Reading substitutions in a minibinder against an antibiotic biosynthesis monooxygenase

The starting design is an 81-residue helical minibinder, modelled with its first and fifth helices against an antibiotic biosynthesis monooxygenase from Actinomycetes. Every structure and binding verdict here comes from computation rather than experiment.

Target sequence: MALTVLLDLRLKPEALTGAPAMLRDILAGTRAFAGCLGVDVLVDSVDPAHVILMERWESVEADAAYREWRAGDGATELGSLLAVAPQLSMFETASDI

Starting design: RGLPGASKEEIVELMEKVLRRLPEYERDEELRRAFRRLKRDPTRENARRFKERASEVLGEEKPDAMLALITLADGAFLSSR

Modelled complex:
């Protein structure tokens, strides 16, 4: 079952200049990971520190394998960019609406 | 049928792999208790409780680990439906 994941990021003000490059590097790994269908980076139109990563995954299992990798060998410096803990939510596409 | 999908047992093994690497898991009895409940009975409520405690304990200092555990907890519930 295909899955959409929204990762809500609140960047530190001092991280705004460097964040695009670091996120680009992180997302290169995400987009290459088995089962990733793509990632859109959404920037809040009035707050450049508010970014949503809209990730699409073939399945919950693919997303879980990716996250487990990031918890270990694939660890990143994402936390250094963030003012607060990130928020993650998971969605299925509603085809009957 | 023949389509790949992680069993509950495979998901729990991945959760244990992540948790074993975390000093926070060794130190936090409530997180350990929440995981044991979810492992035994992967209901929506037990997944929610685990996600809440993992976020409280790990969210600021180890977001990659927190995000992995949140995703896996949802996976455990979804695999049990």

On binder helix 5, Pro63, Met66 and Leu67 gather around target Pro86, with Leu67 also reaching target Leu7 and Leu88. Binder Asp64 hydrogen-bonds to target Thr76, while binder Ala68, Thr71 and Leu72 lie along the target helix bearing Ala64 and Arg67. From binder helix 1, Leu14 and Lys17 meet target Glu68.

Each design alters the incumbent, meaning the best design so far. Substitutions are always in the binder, and target residues are marked as such.

1. Q: Would Pro63→Ala, Thr71→Arg and Asp74→Glu hurt how this binder sticks to the target? A: Yes, they are predicted to hurt badly. In the incumbent, Pro63 rests on target Gly79 and Pro86, Thr71 on target Asp63, Ala64 and Arg67, and Asp74 on target Met90. The variant cannot be placed reliably, so its contacts are unknown. Arginine may be too large for the space threonine fills.

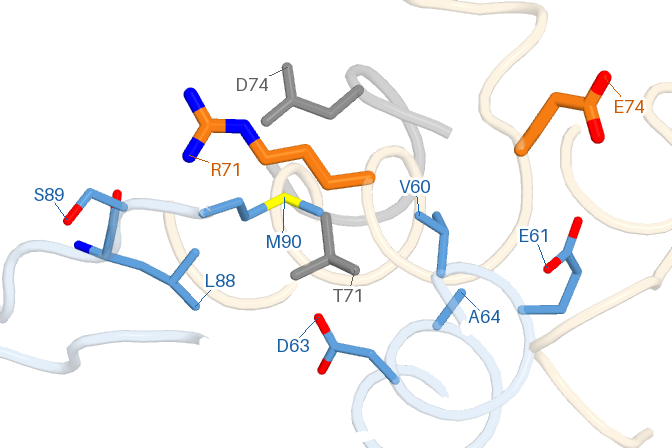
Thr71→Arg and Asp74→Glu overlaid on the incumbent's pose near target Asp63, Ala64 and Met90, with old side chains gray, new ones orange and target residues blue. Only one of the repeated predictions is pictured each time, with dashes for its possible hydrogen bonds; the text follows the consensus of the predictions, so the two can differ.

2. Q: Leu14→Arg with Pro63→Ile: keep or toss, binding-wise? A: Keep; predicted binding improves greatly. Arg14 stays against target Glu68 and adds a salt bridge that leucine cannot make, while Lys17 gives up its own bridge there. Ile63 retains target Gly79 and Pro86 and reaches target Leu78. Charge pairing and wider nonpolar contact could both contribute. This design becomes the incumbent.

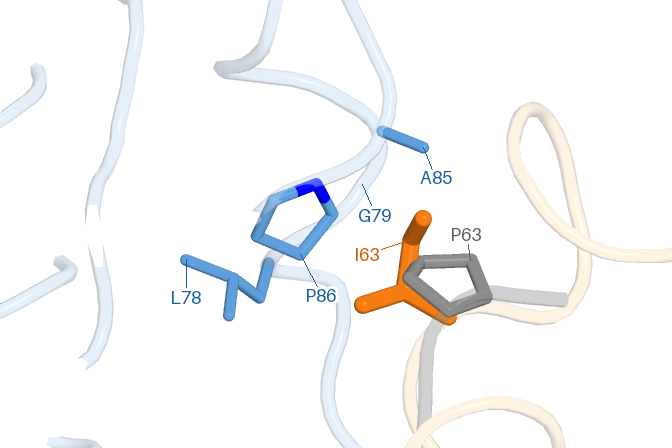
Pro63→Ile beside target Leu78, Gly79 and Pro86.

3. Q: What is the net effect on binding of Arg21→Asn and Ile63→Val? A: A large predicted loss. No trustworthy binding arrangement emerges. In the incumbent, Arg21 only grazes target Ala71 and Gly72, whereas Ile63 sits against target Leu78, Gly79 and Pro86. Valine might fill that patch less well, but neither substitution is tested alone.

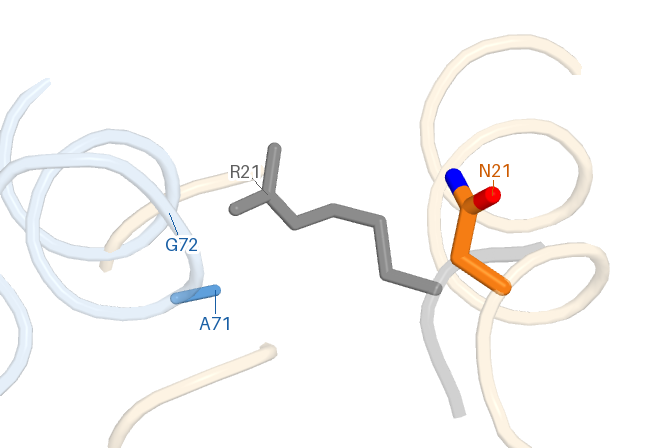
Arg21→Asn overlaid on the incumbent's pose near target Ala71 and Gly72.

4. Q: Would Arg21→Met, Gly59→Pro and Ala68→Glu hurt the binder's hold? A: Yes, a much weaker hold is expected. Binder Glu68 keeps alanine's contact with target Arg67 but brings its negative charge close to target Glu68, a likely source of repulsion. Positions 21 and 59 lose their faint contacts, and Arg14 no longer nestles against target Glu68.

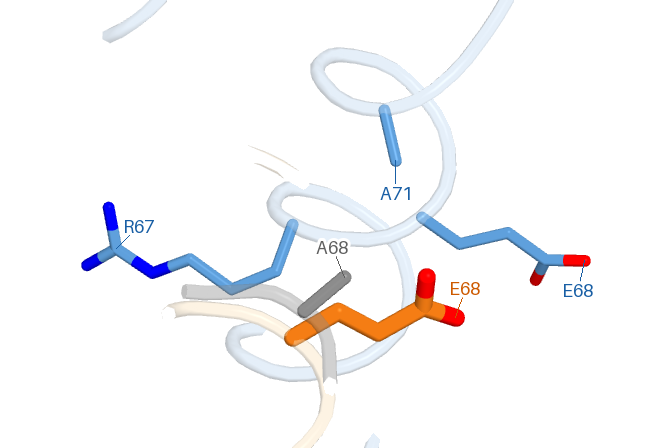
Ala68→Glu beside target Arg67, Glu68 and Ala71.

5. Q: Gly2→Glu, Ile63→Ala and Thr71→Lys: keep or toss? A: Toss; computed binding worsens sharply. The variant's placement is uncertain, so any explanation leans on the old contacts. Alanine offers less surface to target Leu78, Gly79 and Pro86, and lysine puts a long, positive side chain where Thr71 meets target Ala64 and Arg67. Gly2 merely brushes target Val60.

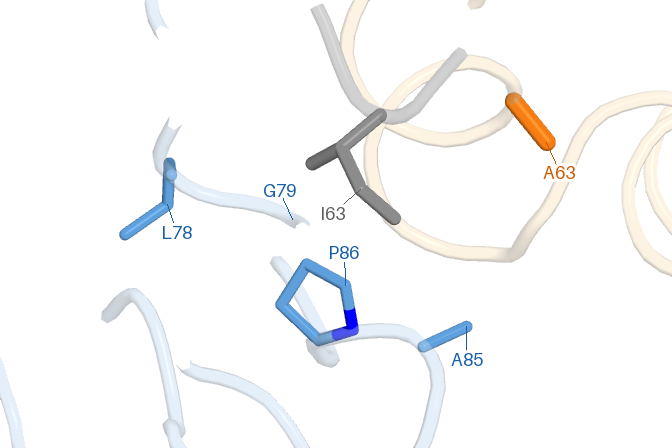
Ile63→Ala overlaid on the incumbent's pose near target Leu78, Gly79 and Pro86.

6. Q: What is the net effect of giving the incumbent Leu3→Ala, Arg21→Gly and Leu72→Val? A: A large loss in modelled binding. Shortening loop residue 3 removes its contact with target Val60, and position 72 shifts from target Glu68 to target Ala64. Gly21 makes no lasting contact and may loosen helix 1. A restored salt bridge from Lys17 to target Glu68 does not compensate.

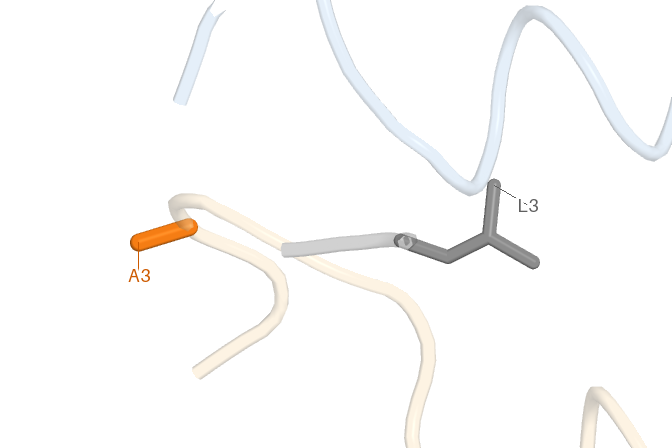
Leu3→Ala, with the old binder laid onto the new pose and no target residue near enough to draw.

7. Q: Would Pro4→Arg, Asp64→Glu and Ala76→Leu hurt binding? A: No, they are predicted to help, actually. Arg4 forms a salt bridge with target Glu92 from a previously idle loop position. Glu64 preserves the contact with target Arg70 and the hydrogen bonds to target Thr76, and now also lies against target Ala75 and Thr76, plausibly thanks to its extra length. Leu76 stays off the interface. All three pass into the new incumbent.

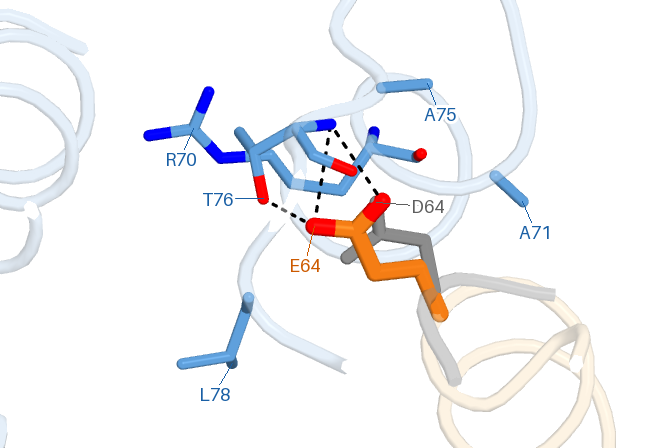
Asp64→Glu beside target Arg70, Ala75 and Thr76.

8. Q: Ile63→Tyr, Leu67→Arg and Leu78→Val: keep or toss, binding-wise? A: Toss; predicted binding falls steeply. Arg67 keeps target Leu88 but loses target Leu7 and Pro86, a greasy patch that probably accommodates a charge poorly. Tyr63 leaves target Leu78 and Gly79 to lie on target Leu7 and Pro86. Binder Val78 falls short of target Val60, which the leucine reaches.

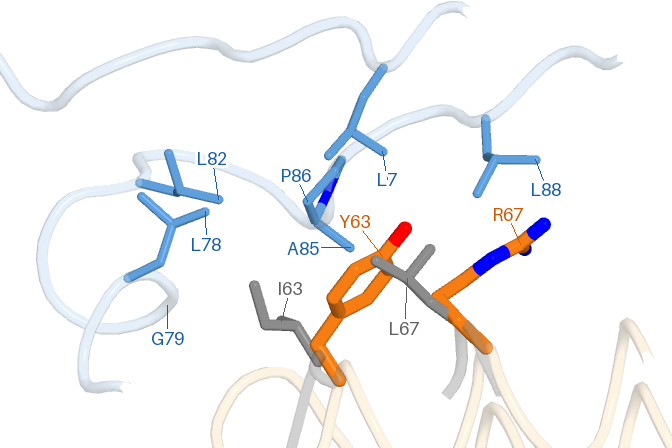
Leu67→Arg and Ile63→Tyr among target Leu7, Leu78, Pro86 and Leu88.

9. Q: What is the net effect on binding of Gly2→Tyr, Glu64→Ser and Leu67→Tyr? A: A heavy computed loss, with no dependable model of the complex. Serine is probably too short to reproduce the hydrogen bonds from Glu64 to target Thr76, and tyrosine may fit poorly where Leu67 meets target Leu7, Pro86 and Leu88. Gly2 has only a glancing contact with target Glu61 to lose.

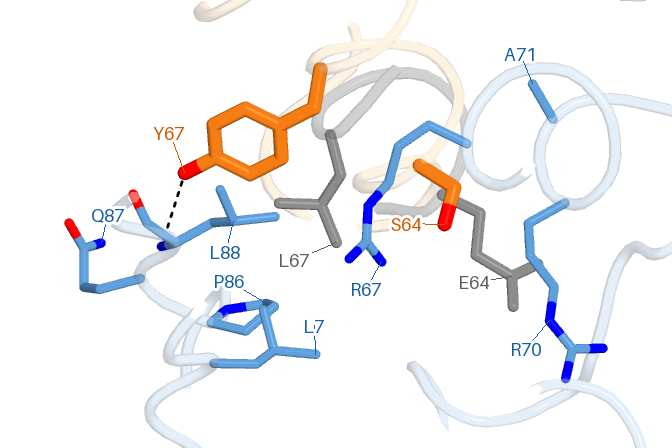
Glu64→Ser and Leu67→Tyr with target Leu7, Arg70, Pro86 and Leu88.

10. Q: Would Glu60→Ala, Ile63→Pro and Met66→Tyr hurt how the binder sticks? A: No, binding is expected to improve. Ala60, on helix 4, gains a nonpolar contact with target Val84. Pro63 covers target Leu78, Gly79 and Pro86 as isoleucine does, and adds target Leu82; its ring may suit the beginning of helix 5. Tyr66 only skims target Ala85 and Pro86, where methionine sits firmly, and Arg4 loses its salt bridge. This design becomes the incumbent, though the credit cannot be divided.

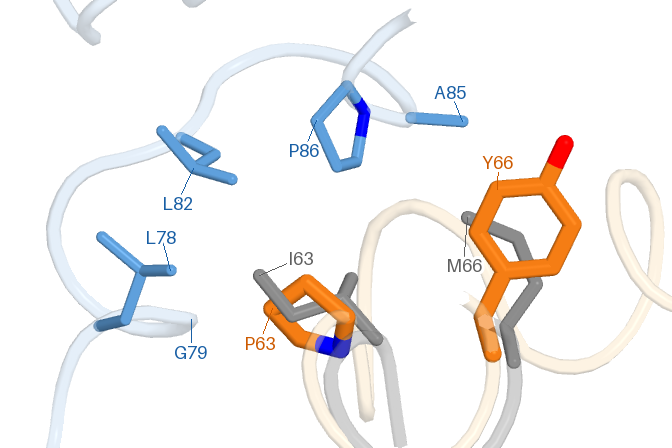
Ile63→Pro and Met66→Tyr near target Leu78, Leu82, Ala85 and Pro86.

11. Q: Leu22→Gln, Ser55→Arg and Phe77→Pro: keep or toss? A: Either; predicted binding is about the same. Arg55 settles against target Ala85, which serine only brushes. Gln22 just reaches target Ala71, and position 77 remains out of contact. These peripheral changes seem to matter little in sum, and the incumbent stays.

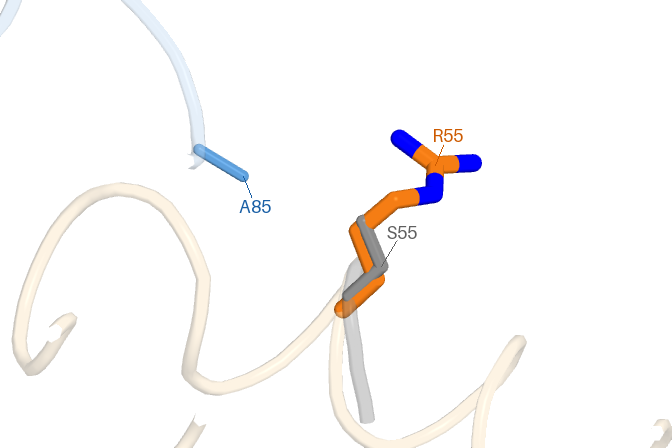
Ser55→Arg beside target Ala85.

12. Q: What is the net effect when the incumbent takes Pro63→Asn and Glu64→Thr? A: A large loss in expected binding. Thr64 hydrogen-bonds to the backbone of target Arg70 but gives up target Ala75, Thr76 and Leu78, apparently a poor exchange. Asn63 loses target Gly79 and sets a polar amide among the nonpolar target Leu78, Leu82 and Pro86.

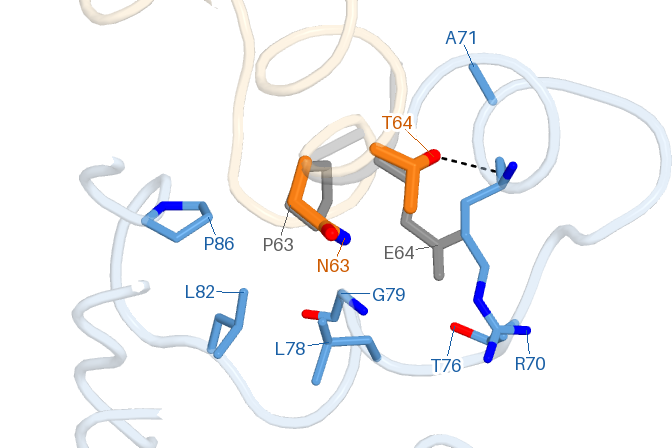
Glu64→Thr and Pro63→Asn near target Arg70, Thr76, Leu78 and Pro86.

13. Q: Would Ala65→Phe, Tyr66→Asp and Thr71→His hurt binding? A: Yes, the predicted harm is severe. Phe65 leans on target Ala71, and His71 adds target Met90 and a hydrogen bond to target Asp63, so the new contacts do not readily explain the result. Extra bulk may disturb the seating of helix 5, since Glu64 loses target Ala75 and Ala68 loses target Glu68. Asp66 also puts a charge near nonpolar target Ala85.

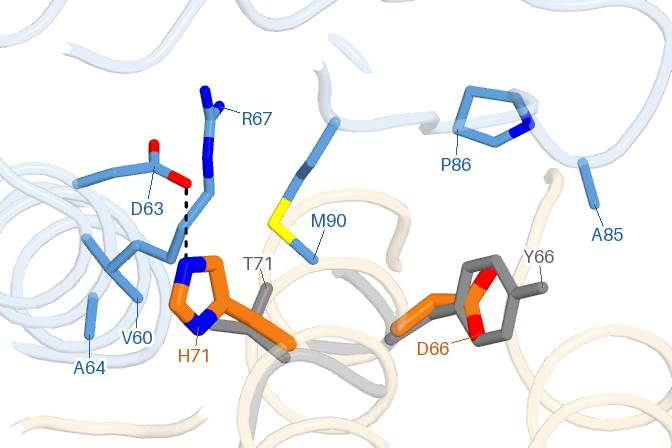
Thr71→His and Tyr66→Asp with target Asp63, Ala64, Ala85 and Met90.

14. Q: Glu64→Ser, Leu67→Asp and Thr71→Ile: keep or toss, binding-wise? A: Toss; modelled binding is far weaker. Ser64 retains only target Arg70, forfeiting the hydrogen bonds to target Thr76. Asp67 loses target Leu7 and Pro86 and leaves a carboxylate against target Leu88, which is likely costly. Ile71 gains target Arg67 and Leu88 without rescuing the design.

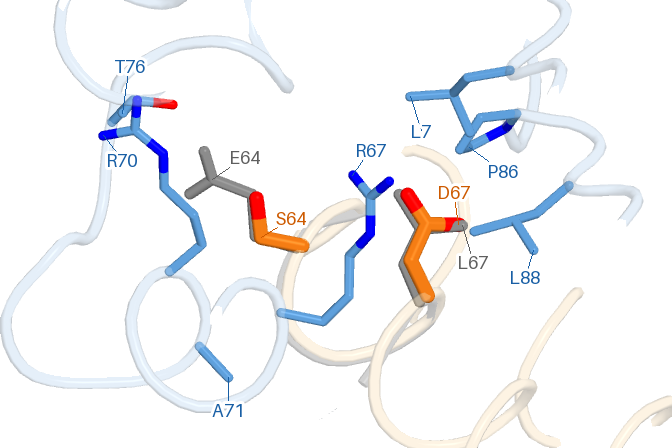
Glu64→Ser and Leu67→Asp with target Leu7, Arg70, Thr76 and Leu88.

15. Q: What is the net effect on binding of Gly2→Ser, Lys8→Asn and Ala60→Val? A: Essentially none is predicted. Val60 meets target Val84 just as alanine does, suggesting that either small nonpolar side chain serves. Ser2 comes to rest on target Glu61, and position 8 stays clear of the target. The incumbent is retained.

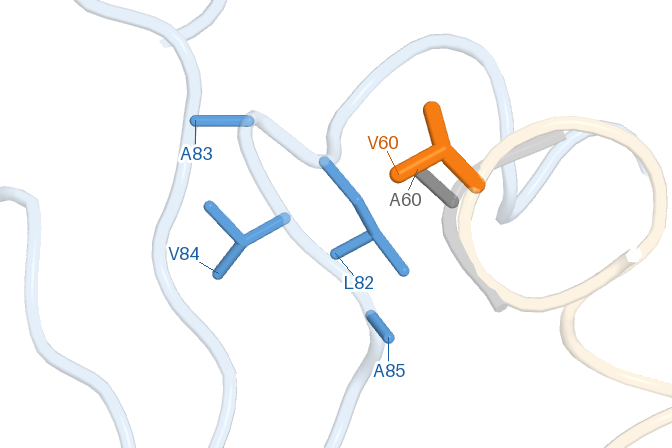
Ala60→Val beside target Leu82, Ala83, Val84 and Ala85.

16. Q: Would Pro63→Met and Tyr66→Val hurt the binder's hold? A: Yes, they are predicted to weaken it. Met63 keeps target Leu78, Leu82 and Pro86 but misses target Gly79, and neighboring Glu64 loses target Leu78. Val66 lacks even tyrosine's light touch on target Ala85 and Pro86. Methionine is suitably nonpolar, so its shape or flexibility may be part of the problem.

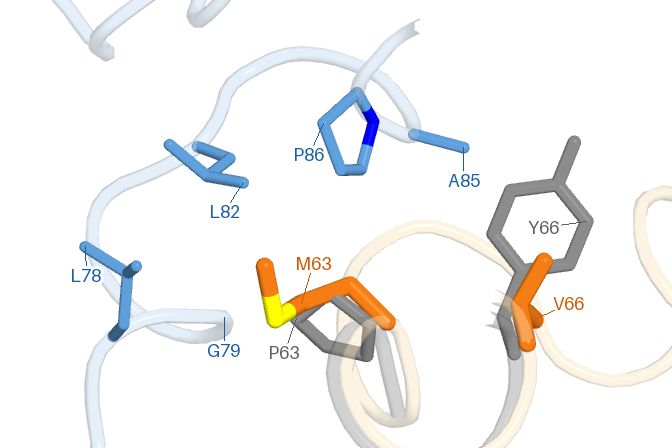
Pro63→Met and Tyr66→Val near target Leu78, Gly79, Leu82 and Pro86.

17. Q: Gly59→Leu with Ile70→Phe: keep or toss? A: Toss; computed binding drops a long way. Both turn marginal contacts into firm ones, Leu59 with target Ala85 and Pro86, and Phe70 with target Leu88. However, Pro63 loses target Gly79 and Leu82, and Val18 loses target Ala71. The larger side chains may prop the binder away from more useful contacts.

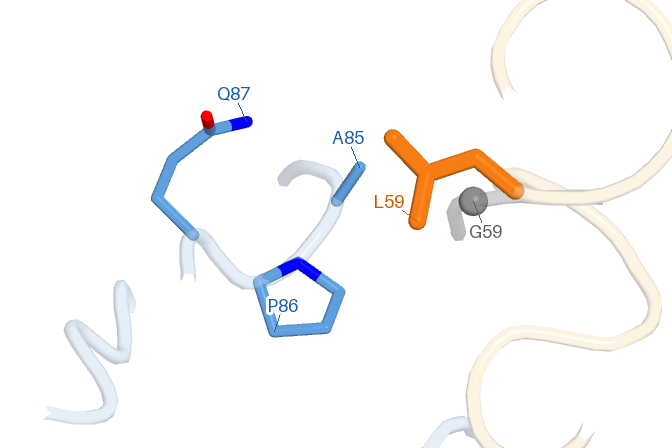
Gly59→Leu beside target Ala85, Pro86 and Gln87.

18. Q: What is the net effect of Arg4→Glu, Arg14→Asn and Ser55→Thr? A: A net loss in predicted binding. Asn14 still touches target Glu68 but, being neutral, makes no salt bridge. Position 4 loses its backbone hydrogen bond with target Glu61, and Leu3 slips off target Val60. Thr55, like serine, hardly meets target Ala85. Removing positive charge near an acidic surface is a plausible cause.

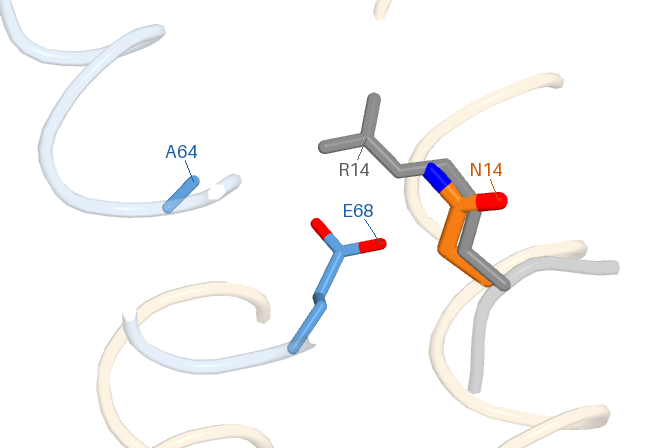
Arg14→Asn beside target Ala64 and Glu68.

19. Q: Would Glu64→Asp, Thr71→Tyr and Leu72→Ile hurt how this binder sticks? A: Yes, they are expected to hurt a great deal. Asp64 keeps the hydrogen bonds to target Thr76 but no longer reaches target Ala75 or Leu78. Tyr71 adds hydrogen bonds to target Asp63 and the backbone of target Val60, yet Ala68 loses target Glu68, hinting that the ring displaces the helix. Ile72 preserves leucine's contact with target Glu68.

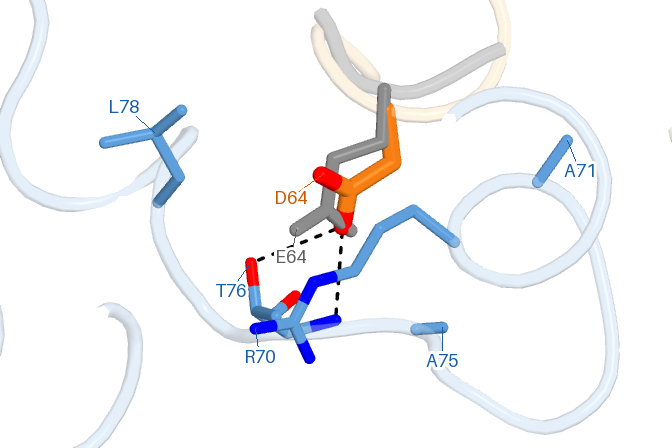
Glu64→Asp beside target Arg70, Ala75, Thr76 and Leu78.

The best overall is design 10, which has a confidently modelled interface and is predicted to bind far better than the start. It carries Pro4→Arg, Leu14→Arg, Glu60→Ala, Asp64→Glu, Met66→Tyr and Ala76→Leu, with position 63 back at proline.

Final design: RGLRGASKEEIVERMEKVLRRLPEYERDEELRRAFRRLKRDPTRENARRFKERASEVLGAEKPEAYLALITLADGLFLSSR

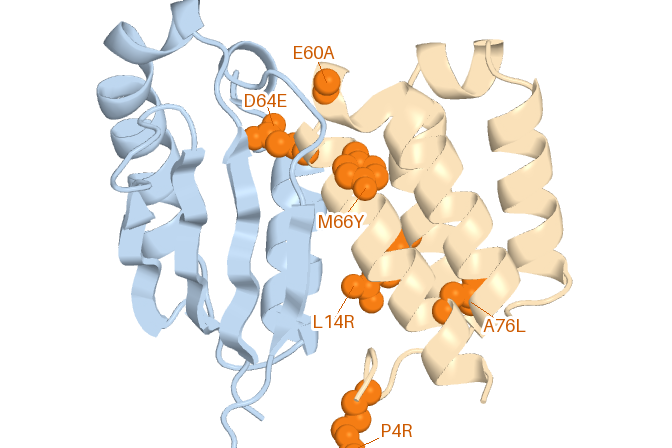
The whole final complex, with the target pale blue, the binder pale orange and side chains that differ from the start as orange spheres.

What does this target want from a binder? Because the substitutions come in groups, preferences at single positions are inferences. The predictions favor an interface carried by helix 5: proline or isoleucine at 63 against target Leu78, Gly79 and Pro86; glutamate at 64, long enough to lie on target Ala75 while hydrogen-bonding to target Thr76; and leucine at 67 on target Leu7, Pro86 and Leu88. Small side chains, Ala68 and Thr71, suit the close approach to the target helix. Around this core, the predictions favor Arg14 paired with target Glu68, leucines at 3 and 72 against target Val60 and Glu68 respectively, and alanine or valine at 60 on target Val84.

They disfavor designs with a charge at 67, an acid at 68, a shortened side chain at 64, or added bulk at 59, 70 and 71, even when that bulk makes new contacts.